The target was a YdhG-like domain-containing protein from Pedobacter.

Target sequence: MKTDFVEIFQTIRAGLQPYTANGFTALVNSETNYELWSERKVSFEGRKEAPMYFTSVKILKGYVGFYLMSLYIEPELKAMLHPDLLKLLKGKSCFNIKRMDDTLMAQIDEALAVTFTFYKQKGWV

Starting nanobody, numbered sequentially along the chain: QLQLVESGGGLVQAGGSMRLSCAASRNIDDDFVGWHRQAPGKQRELVAKIYGDATRYADSVKGRFTISRDNTKNTVYLQMNSLKVEDTAVYYCAAGKKASNYDYWGQGTQVTVSS

In silico complex, binder last:
């Protein structure tokens, strides 16, 4: 059981890192914030073509925030995520993580795989 | 404009195995696909669902049932092992573009588990 936010952040960041081999780039990469964006330029909601935000992990006041843009875009994806992970969801796309264990990290890895499948199906990677 | 046809149901002894197939009339790689079942006098319940490579299962079937797909055949399978009498039901395949609202349903296939 990890409760140190730096340890929690690094654990989640390690789960995000392999996606840089799968069409994403870490456009933010600091000690407290790691953001993955697609390498493809995408015209989304009528906007000029630009890299598409995918996921991030950030150290915030009182928790580590884990963000999945796919849940904002397509809320129906929540049906494929573990119910215990969903209990940590605050708002539309941010999970507030205060404790970390191998079970929760596996649930996060599953969520990443679901949302990566969604990005592939949209042609955003 | 999607047709789903279930097959593979029948009579099986408790403890046995059975594989159901759901053949789709078009490519369903992008679809949410689920197996549901309805026992006599009960509400229809989700058994398993698949989206891409991600799968979810009802607690009552975890470790015994496996959902899988063969995209070259536009077919989704439900492998049922260690069958119990309470697994007796009509099993339905359902698919759609939304995870919680399946637009297309098959006619169902009966699975009967005898003691």
């Amino acid at each position: 059981m990890k409760t140190d936010f730096v340890e929690i952040f690094q654990t989640i960041r390690a789960g995000l890192q392999p996606y840089t081999a799968n069409g994403f780039t870490a456009l933010v990469n600091s000690e407290t914030n790691y953001e993955l964006w697609s390498e493809r330029k995408v015209s989304f909601e009528g906007r000029k073509e630009a890299p598409m935000y995918f996921t991030s992990v950030k150290i915030l006041k009182g928790y580590v925030g884990f963000y999945l843009m796919s849940l904002y875009i397509e809320p129906e994806l929540k049906a494929m995520l573990h119910p215990d992970l969903l209990k940590l969801l605050k708002g539309k796309s941010c999970f507030n993580i205060k404790r970390m264990d191998d079970t929760l990290m596996a649930q996060i890895d599953e969520a990443l795989a679901v949302t990566f499948t969604f990005y592939k199906q949209k042609g955003w990677v | 404009q999607l047709q789903l046809v279930e097959s593979g149901g029948g009579l099986v002894q408790a403890g046995g195995s059975m594989r159901l197939s759901c053949a789709a009339s078009r490519n369903i790689d992008d679809d949410f696909v689920g197996w549901h079942r309805q026992a006599p006098g009960k509400q229809r319940e989700l058994v398993a669902k698949i989206y891409g490579d991600a799968t979810r299962y009802a607690d009552s079937v975890k470790g015994r049932f496996t959902i899988s797909r063969d995209n070259t055949k536009n077919t989704v399978y439900l492998q049922m092992n260690s069958l119990k009498v309470e697994d007796t039901a009509v099993y339905y395949c359902a698919a759609g573009k939304k995870a919680s609202n399946y637009d297309y349903w098959g006619q169902g296939t009966q699975v009967t588990v005898s003691s």

All structures and changes in binding described here were computed, and none was measured in an experiment.

The first mutant changed Thr55 to Ser and Arg56 to Leu in the binder's CDR2, and predicted affinity decreased. Thr55 had only grazed target Met80, whereas Arg56 had lain against Met80 and His82 and formed a salt bridge with Glu110. The mutant could not be placed reliably on the target. Leucine cannot pair with a carboxylate, which made the loss of arginine the likelier cause, although the two changes were not separated.

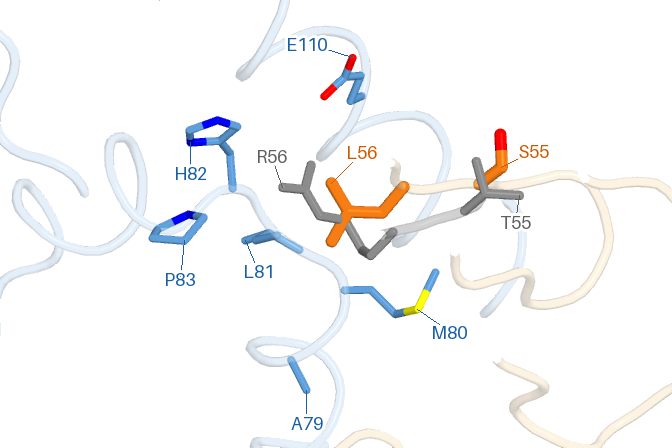
Binder Arg56 to Leu and Thr55 to Ser near target Met80, His82 and Glu110, with old side chains in gray, new ones in orange and target residues in blue. The close-ups each come from a single predicted structure, whose polar contacts are dashed; the text counts only contacts that most of the models share.

Changing the binder's Arg56 to Tyr alone caused a large decrease in predicted affinity. Again no dependable binding pose emerged. An aromatic ring might be expected to suit target Met80 and His82, but it apparently could not replace a flexible, positively charged side chain that also reached Glu110.

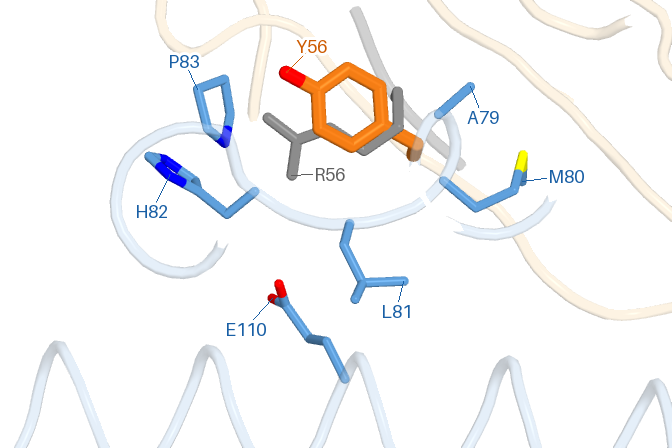
Binder Arg56 to Tyr, with target Met80, His82 and Glu110.

With Asp53 to Arg, also in CDR2, predicted affinity increased, and this mutant replaced the starting design as the running best. The aspartate had made no consistent contact. The arginine hydrogen-bonded to the backbone of target Asp109 and rested against Ala113. Nearby, binder Tyr51 exchanged its contact with target Leu77 for one with Val114 and gained a hydrogen bond to the Phe118 backbone. The benefit could have come from these contacts or from removing a negative charge near the acidic Asp109 and Glu110.

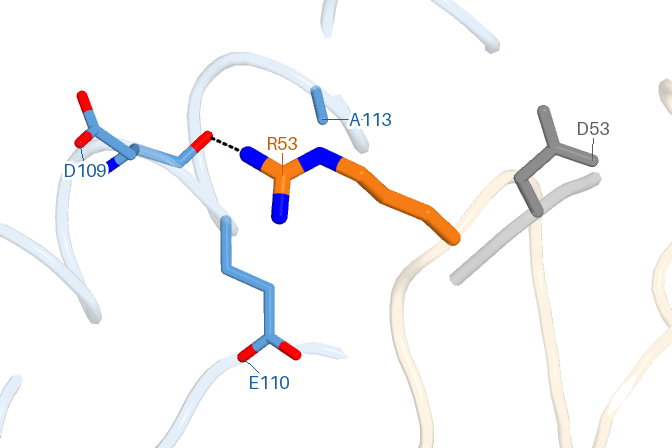
Binder Asp53 to Arg beside target Asp109, Glu110 and Ala113.

The next mutant combined Arg53 to Asn with Ser100 to Arg in CDR3. Predicted affinity decreased sharply. Asn53 did not keep the contacts with target Asp109 and Ala113, and Arg100 only brushed Glu76, to which the serine had been hydrogen-bonded. A complementary charge thus did not guarantee a salt bridge, though the damage could not be assigned to either change alone.

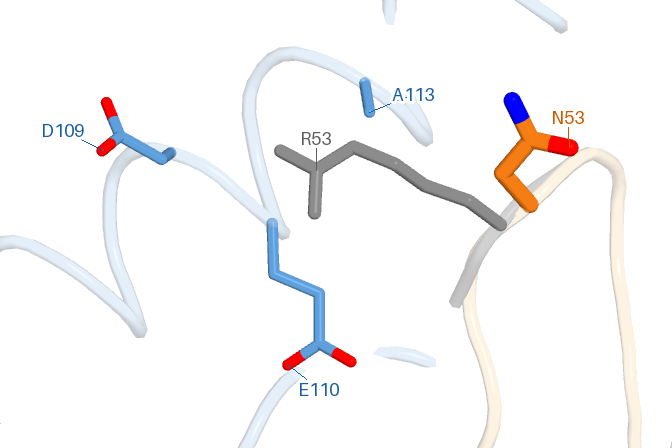
Binder Arg53 to Asn, with target Asp109, Glu110 and Ala113.

Lys97 to Asp, a charge reversal in the binder's CDR3, greatly decreased predicted affinity. Lys97 had leaned against target Gln121 and shared a backbone hydrogen bond with it, and the mutant had no reliable pose. The short aspartate may have been unable to supply that packing, or its charge may have been unwelcome near an acid-rich site.

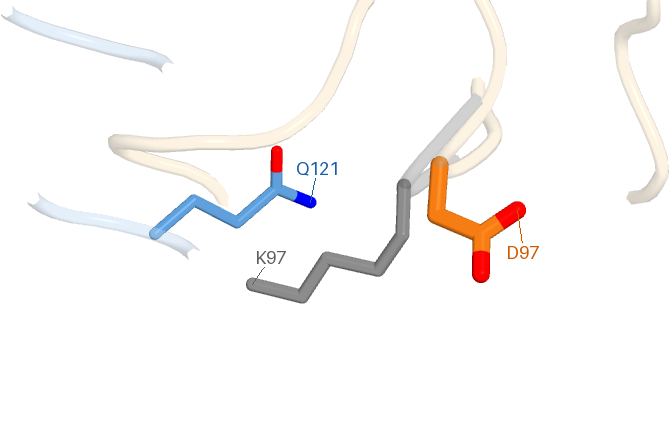
Binder Lys97 to Asp next to target Gln121.

In CDR1, changing Asp30 to Tyr increased predicted affinity and gave a new running best. The tyrosine preserved the aspartate's contact and backbone hydrogen bond with target Gln121 and also reached Lys120. Its broad ring probably offered a better surface for the methylene groups of these long polar side chains.

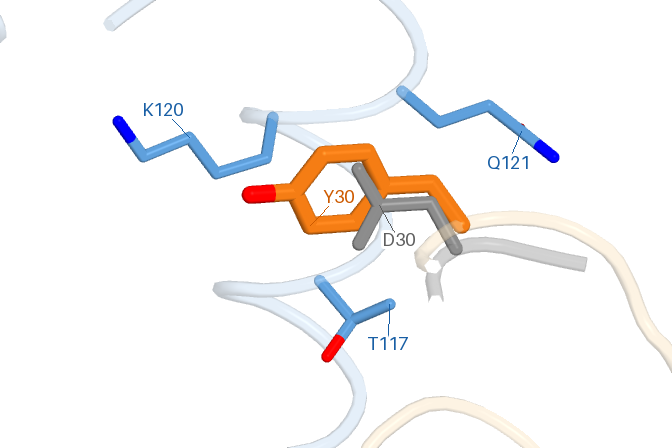
Binder Asp30 to Tyr alongside target Thr117, Lys120 and Gln121.

A large decrease in predicted affinity followed when Tyr30 to Glu was paired with Phe32 to Trp. Glu30 still met target Lys120 but lost hold of Gln121, while Trp32 touched Leu77 as well as the Met80 that phenylalanine had covered. Elsewhere, the salt bridge between binder Arg56 and target Glu110 disappeared. Either the missing ring at position 30 or the extra bulk at 32 could have unsettled the fit.

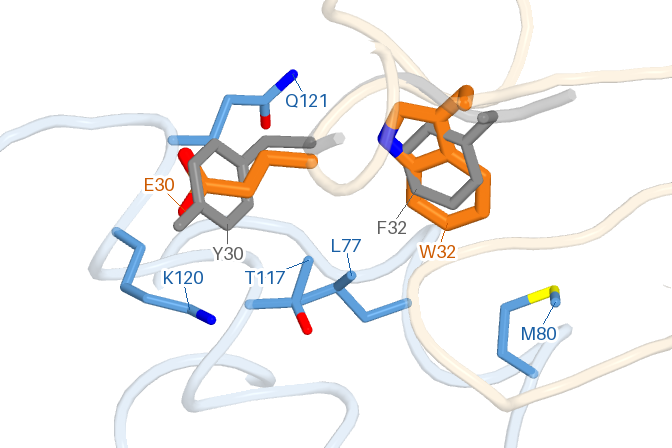
Binder Tyr30 to Glu and Phe32 to Trp, with target Leu77, Met80, Lys120 and Gln121.

Changing Arg53 to Gly left predicted affinity about the same, and the running best kept its arginine. Glycine gave up the contacts with target Asp109 and Ala113 at no evident cost. This suggested that the earlier gain at position 53 owed more to removing the aspartate than to anything the arginine touched.

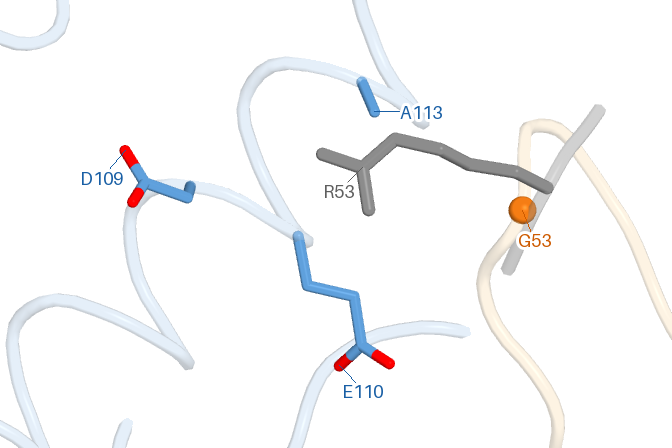
Binder Arg53 to Gly near target Asp109, Glu110 and Ala113.

When the binder's Tyr51 was changed to Met, predicted affinity decreased steeply. This CDR2 tyrosine had sat among target Leu77, Met80, Val114 and Thr117 and hydrogen-bonded to the backbone of Phe118. Methionine touched Leu77, Thr117 and Phe118, but lost Met80, Val114 and the hydrogen bond. Hydrophobicity alone seemed insufficient where tyrosine supplied both a wide ring and a polar tip.

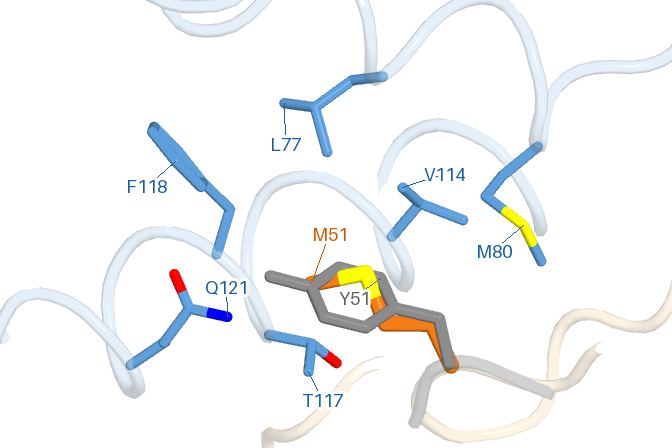
Binder Tyr51 to Met among target Leu77, Met80, Val114, Thr117 and Phe118.

Gly52 to Ser and Ser100 to Thr together increased predicted affinity, and both were carried forward. Where glycine had scarcely reached target Thr117, Ser52 hydrogen-bonded to it and to the Ala113 backbone, and nestled against Val114 and Thr117. Thr100 retained the hydrogen bond to target Glu76, and binder Tyr51 gained one to Gln121. The new contacts pointed to Ser52, a small hydroxyl-bearing residue able to fit close to a helix, but neither change was tested alone.

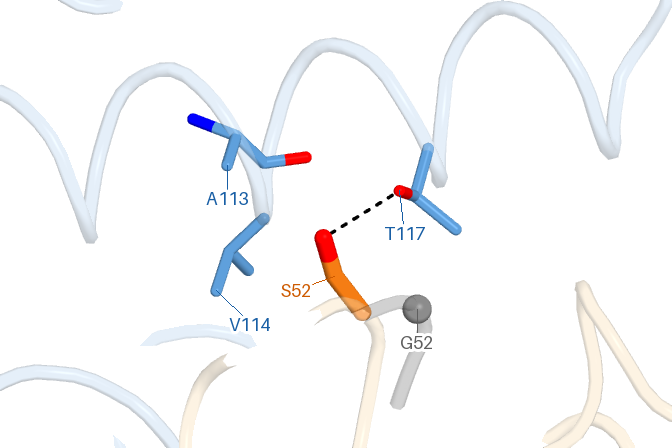
Binder Gly52 to Ser beside target Ala113, Val114 and Thr117.

A mutant with Ile50 to Val and Arg53 to Glu showed decreased predicted affinity. Position 50 was only marginally in contact with target Met80 before and after. Glu53 stayed against Ala113 but lost the hydrogen bond to the Asp109 backbone, and binder Lys97 parted from target Gln121. Repulsion from Asp109 and Glu110 would fit the earlier results at position 53, although a contribution from Val50 could not be excluded.

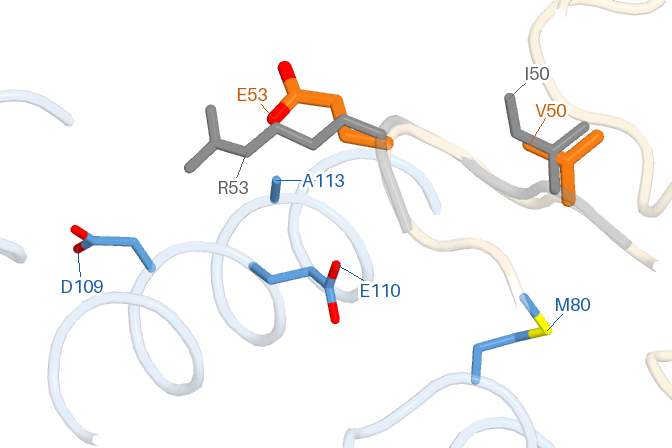
Binder Arg53 to Glu and Ile50 to Val, with target Met80, Asp109, Glu110 and Ala113.

Ala99 to Pro in CDR3 made essentially no difference to predicted affinity, so the running best stood. Alanine had contacted target Glu76, and the proline ring extended this to Glu74 and Leu77. The wider footprint did not by itself bring a computed advantage.

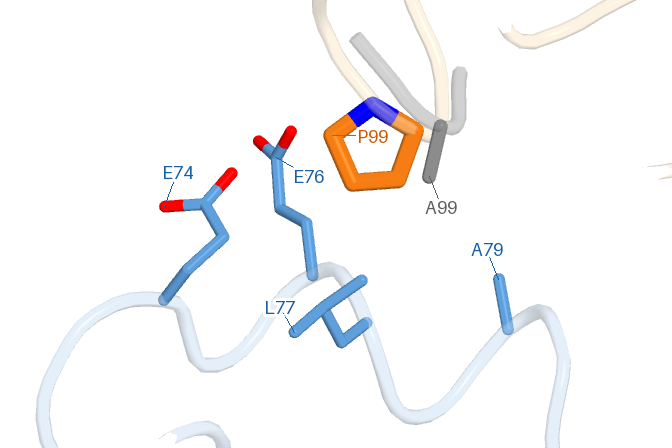
Binder Ala99 to Pro near target Glu74, Glu76 and Leu77.

When Thr55 to Ala accompanied Ala99 to Pro, predicted affinity increased, and the double mutant became the running best. Pro99 again met target Glu74, Glu76 and Leu77, while Ala55 dropped the threonine's faint contacts with Met80 and Glu110. Binder Tyr51 now also lay against target Phe118, and Thr100 against Glu76. Since proline alone had been neutral, Ala55 appeared to matter, by itself or in combination, but its own contacts did not explain why.

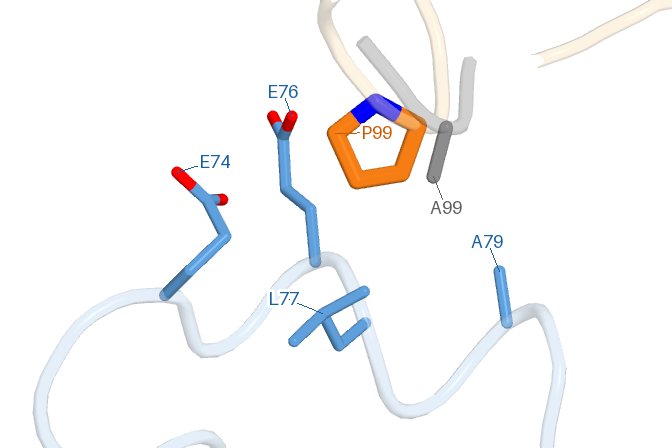
Binder Ala99 to Pro, with target Glu74, Glu76, Leu77 and Ala79.

Tyr51 to Asp with Lys97 to Ala produced a large decrease in predicted affinity. No trustworthy pose remained. Tyr51 had covered target Met80, Val114, Thr117 and Phe118, and both binder residues had engaged Gln121. Burying a carboxylate in that largely nonpolar patch would probably be costly, but each position had already proved sensitive alone, so both changes may have contributed.

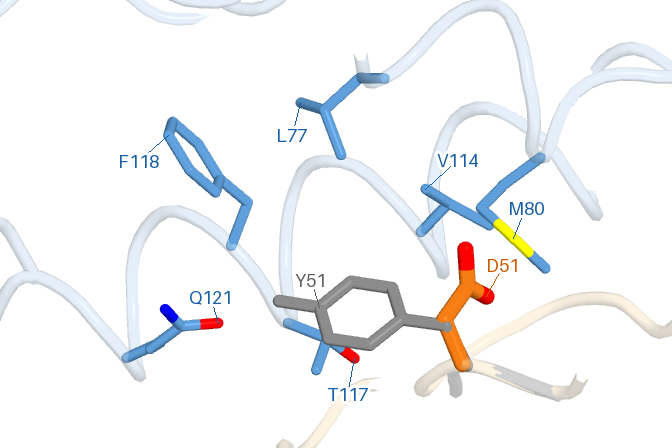
Binder Tyr51 to Asp, laid onto the earlier design's pose, among target Met80, Val114, Thr117, Phe118 and Gln121.

For Arg53 to Asn combined with Thr100 to Ala, predicted affinity decreased. Asn53 lost the hydrogen bond to target Asp109 and merely skimmed Glu110, Ala113 and Val114. Ala100, lacking a hydroxyl, lost the hydrogen bond to Glu76. Because position 53 had tolerated glycine, the missing hydroxyl was the more plausible cause, though asparagine was never tried alone.

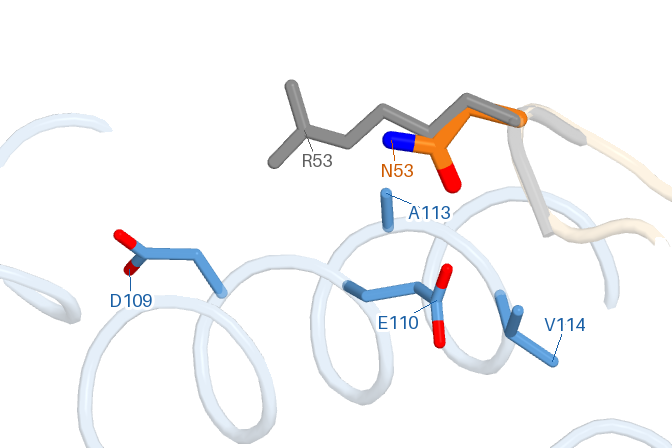
Binder Arg53 to Asn beside target Asp109, Glu110, Ala113 and Val114.

The single change Arg56 to Met decreased predicted affinity greatly. In the running best, this arginine ran along target Met80, Leu81 and His82, hydrogen-bonded to the backbones of Met80 and Leu81, and paired with Glu110. Methionine kept only the nonpolar contact with Met80 and Leu81. As it mimics arginine's flexible stem without the charged end, the result implied that the guanidinium group was what this site required.

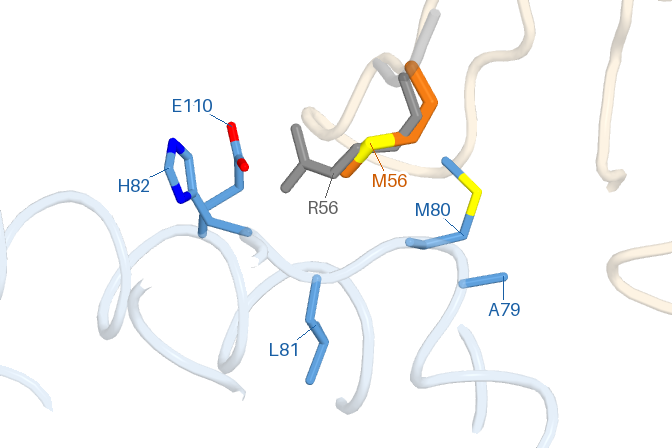
Binder Arg56 to Met, with target Met80, Leu81, His82 and Glu110.

Asp29 to Trp in CDR1 and Ser52 to Glu in CDR2 jointly decreased predicted affinity. Despite its size, Trp29 made only the same glancing contact with target Thr117 as the aspartate. Glu52 touched Ala113 and Thr117 without the serine's hydrogen bonds, and binder Arg53 lost its contact with Ala113. Glutamate was perhaps too long for this close approach to the helix, although its effect was not isolated.

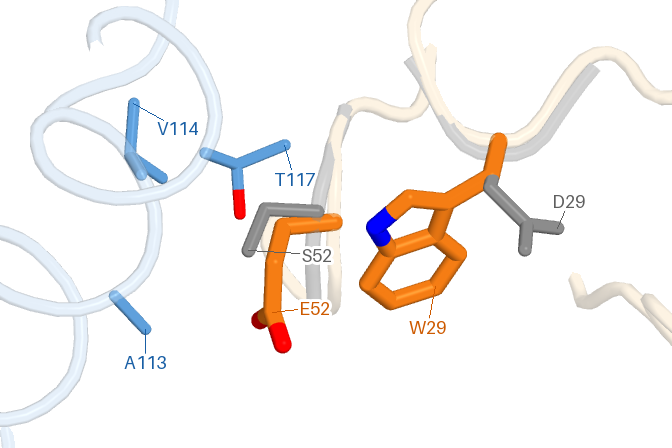
Binder Ser52 to Glu and Asp29 to Trp near target Ala113, Val114 and Thr117.

With Tyr30 to Lys and Arg56 to Tyr, the decrease in predicted affinity was large, and the mutant's position on the target was uncertain. The changes removed both the ring that had rested on target Thr117, Lys120 and Gln121 and the partner of Glu110. Tyrosine at 56 had been very unfavorable alone and might have sufficed here, so little could be concluded about Lys30.

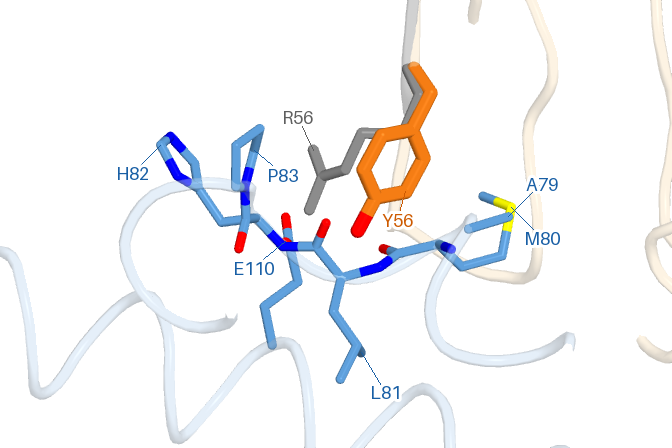
Binder Arg56 to Tyr, superimposed on the earlier design's pose, with target Met80, Leu81, His82 and Glu110.

Changing Lys98 to Asn in CDR3 decreased predicted affinity. The lysine had no persistent target contact in the running best, and the asparagine only just reached Glu76, so the direct contacts offered little explanation. Binder Tyr51 did lose its packing against target Phe118, and a longer-range attraction between the lysine and target Glu74 and Glu76 may also have been lost.

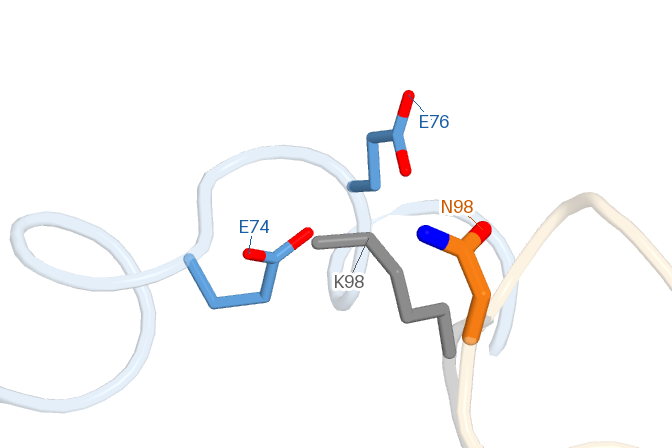
Binder Lys98 to Asn near target Glu74 and Glu76.

The best design overall carried Asp30 to Tyr, Gly52 to Ser, Asp53 to Arg, Thr55 to Ala, Ala99 to Pro and Ser100 to Thr. Its predicted affinity was far higher than that of the starting nanobody, and its interface was modelled with confidence.

Final sequence: QLQLVESGGGLVQAGGSMRLSCAASRNIDYDFVGWHRQAPGKQRELVAKIYSRAARYADSVKGRFTISRDNTKNTVYLQMNSLKVEDTAVYYCAAGKKPTNYDYWGQGTQVTVSS

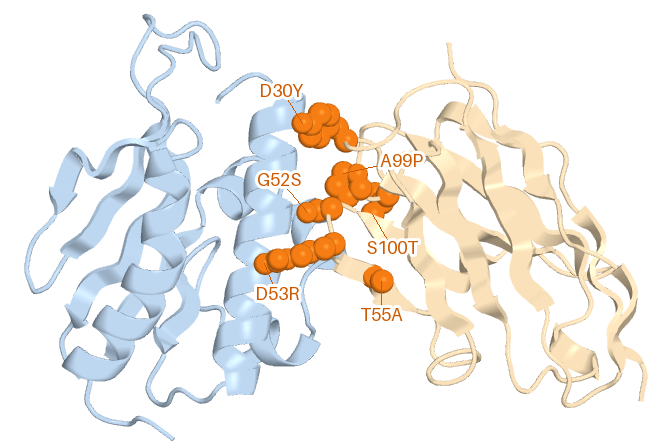
The whole final complex, with the target in pale blue, the binder in pale orange and the side chains that differ from the start as orange spheres.

Against this target, the predictions favored a binder anchored by CDR2. Position 51 called for tyrosine, whose ring covered target Met80, Val114, Thr117 and Phe118 while the residue hydrogen-bonded to Gln121 and the Phe118 backbone. Position 56 called for arginine, linking target Glu110 with the backbone of Met80 and Leu81. A small hydrogen-bonding serine appeared to suit position 52, against target Ala113 and Thr117, whereas position 53 accepted arginine or glycine and seemed mainly to need freedom from negative charge.

Around this core, the predictions favored tyrosine at binder position 30 against target Lys120 and Gln121, lysines at 97 and 98, and probably a small hydroxyl-bearing residue at 100 for target Glu76. Ala55 and Pro99 were beneficial as a pair, and binder Phe32 and Lys49 completed the cover of target Met80. The changes to avoid were uncharged replacements for Arg56, loss of the Tyr51 ring, and acidic residues at 53 or 97. On the weaker evidence of double mutants, the predictions also disfavored glutamate at 30 or 52, tryptophan at 32, and arginine or alanine at 100.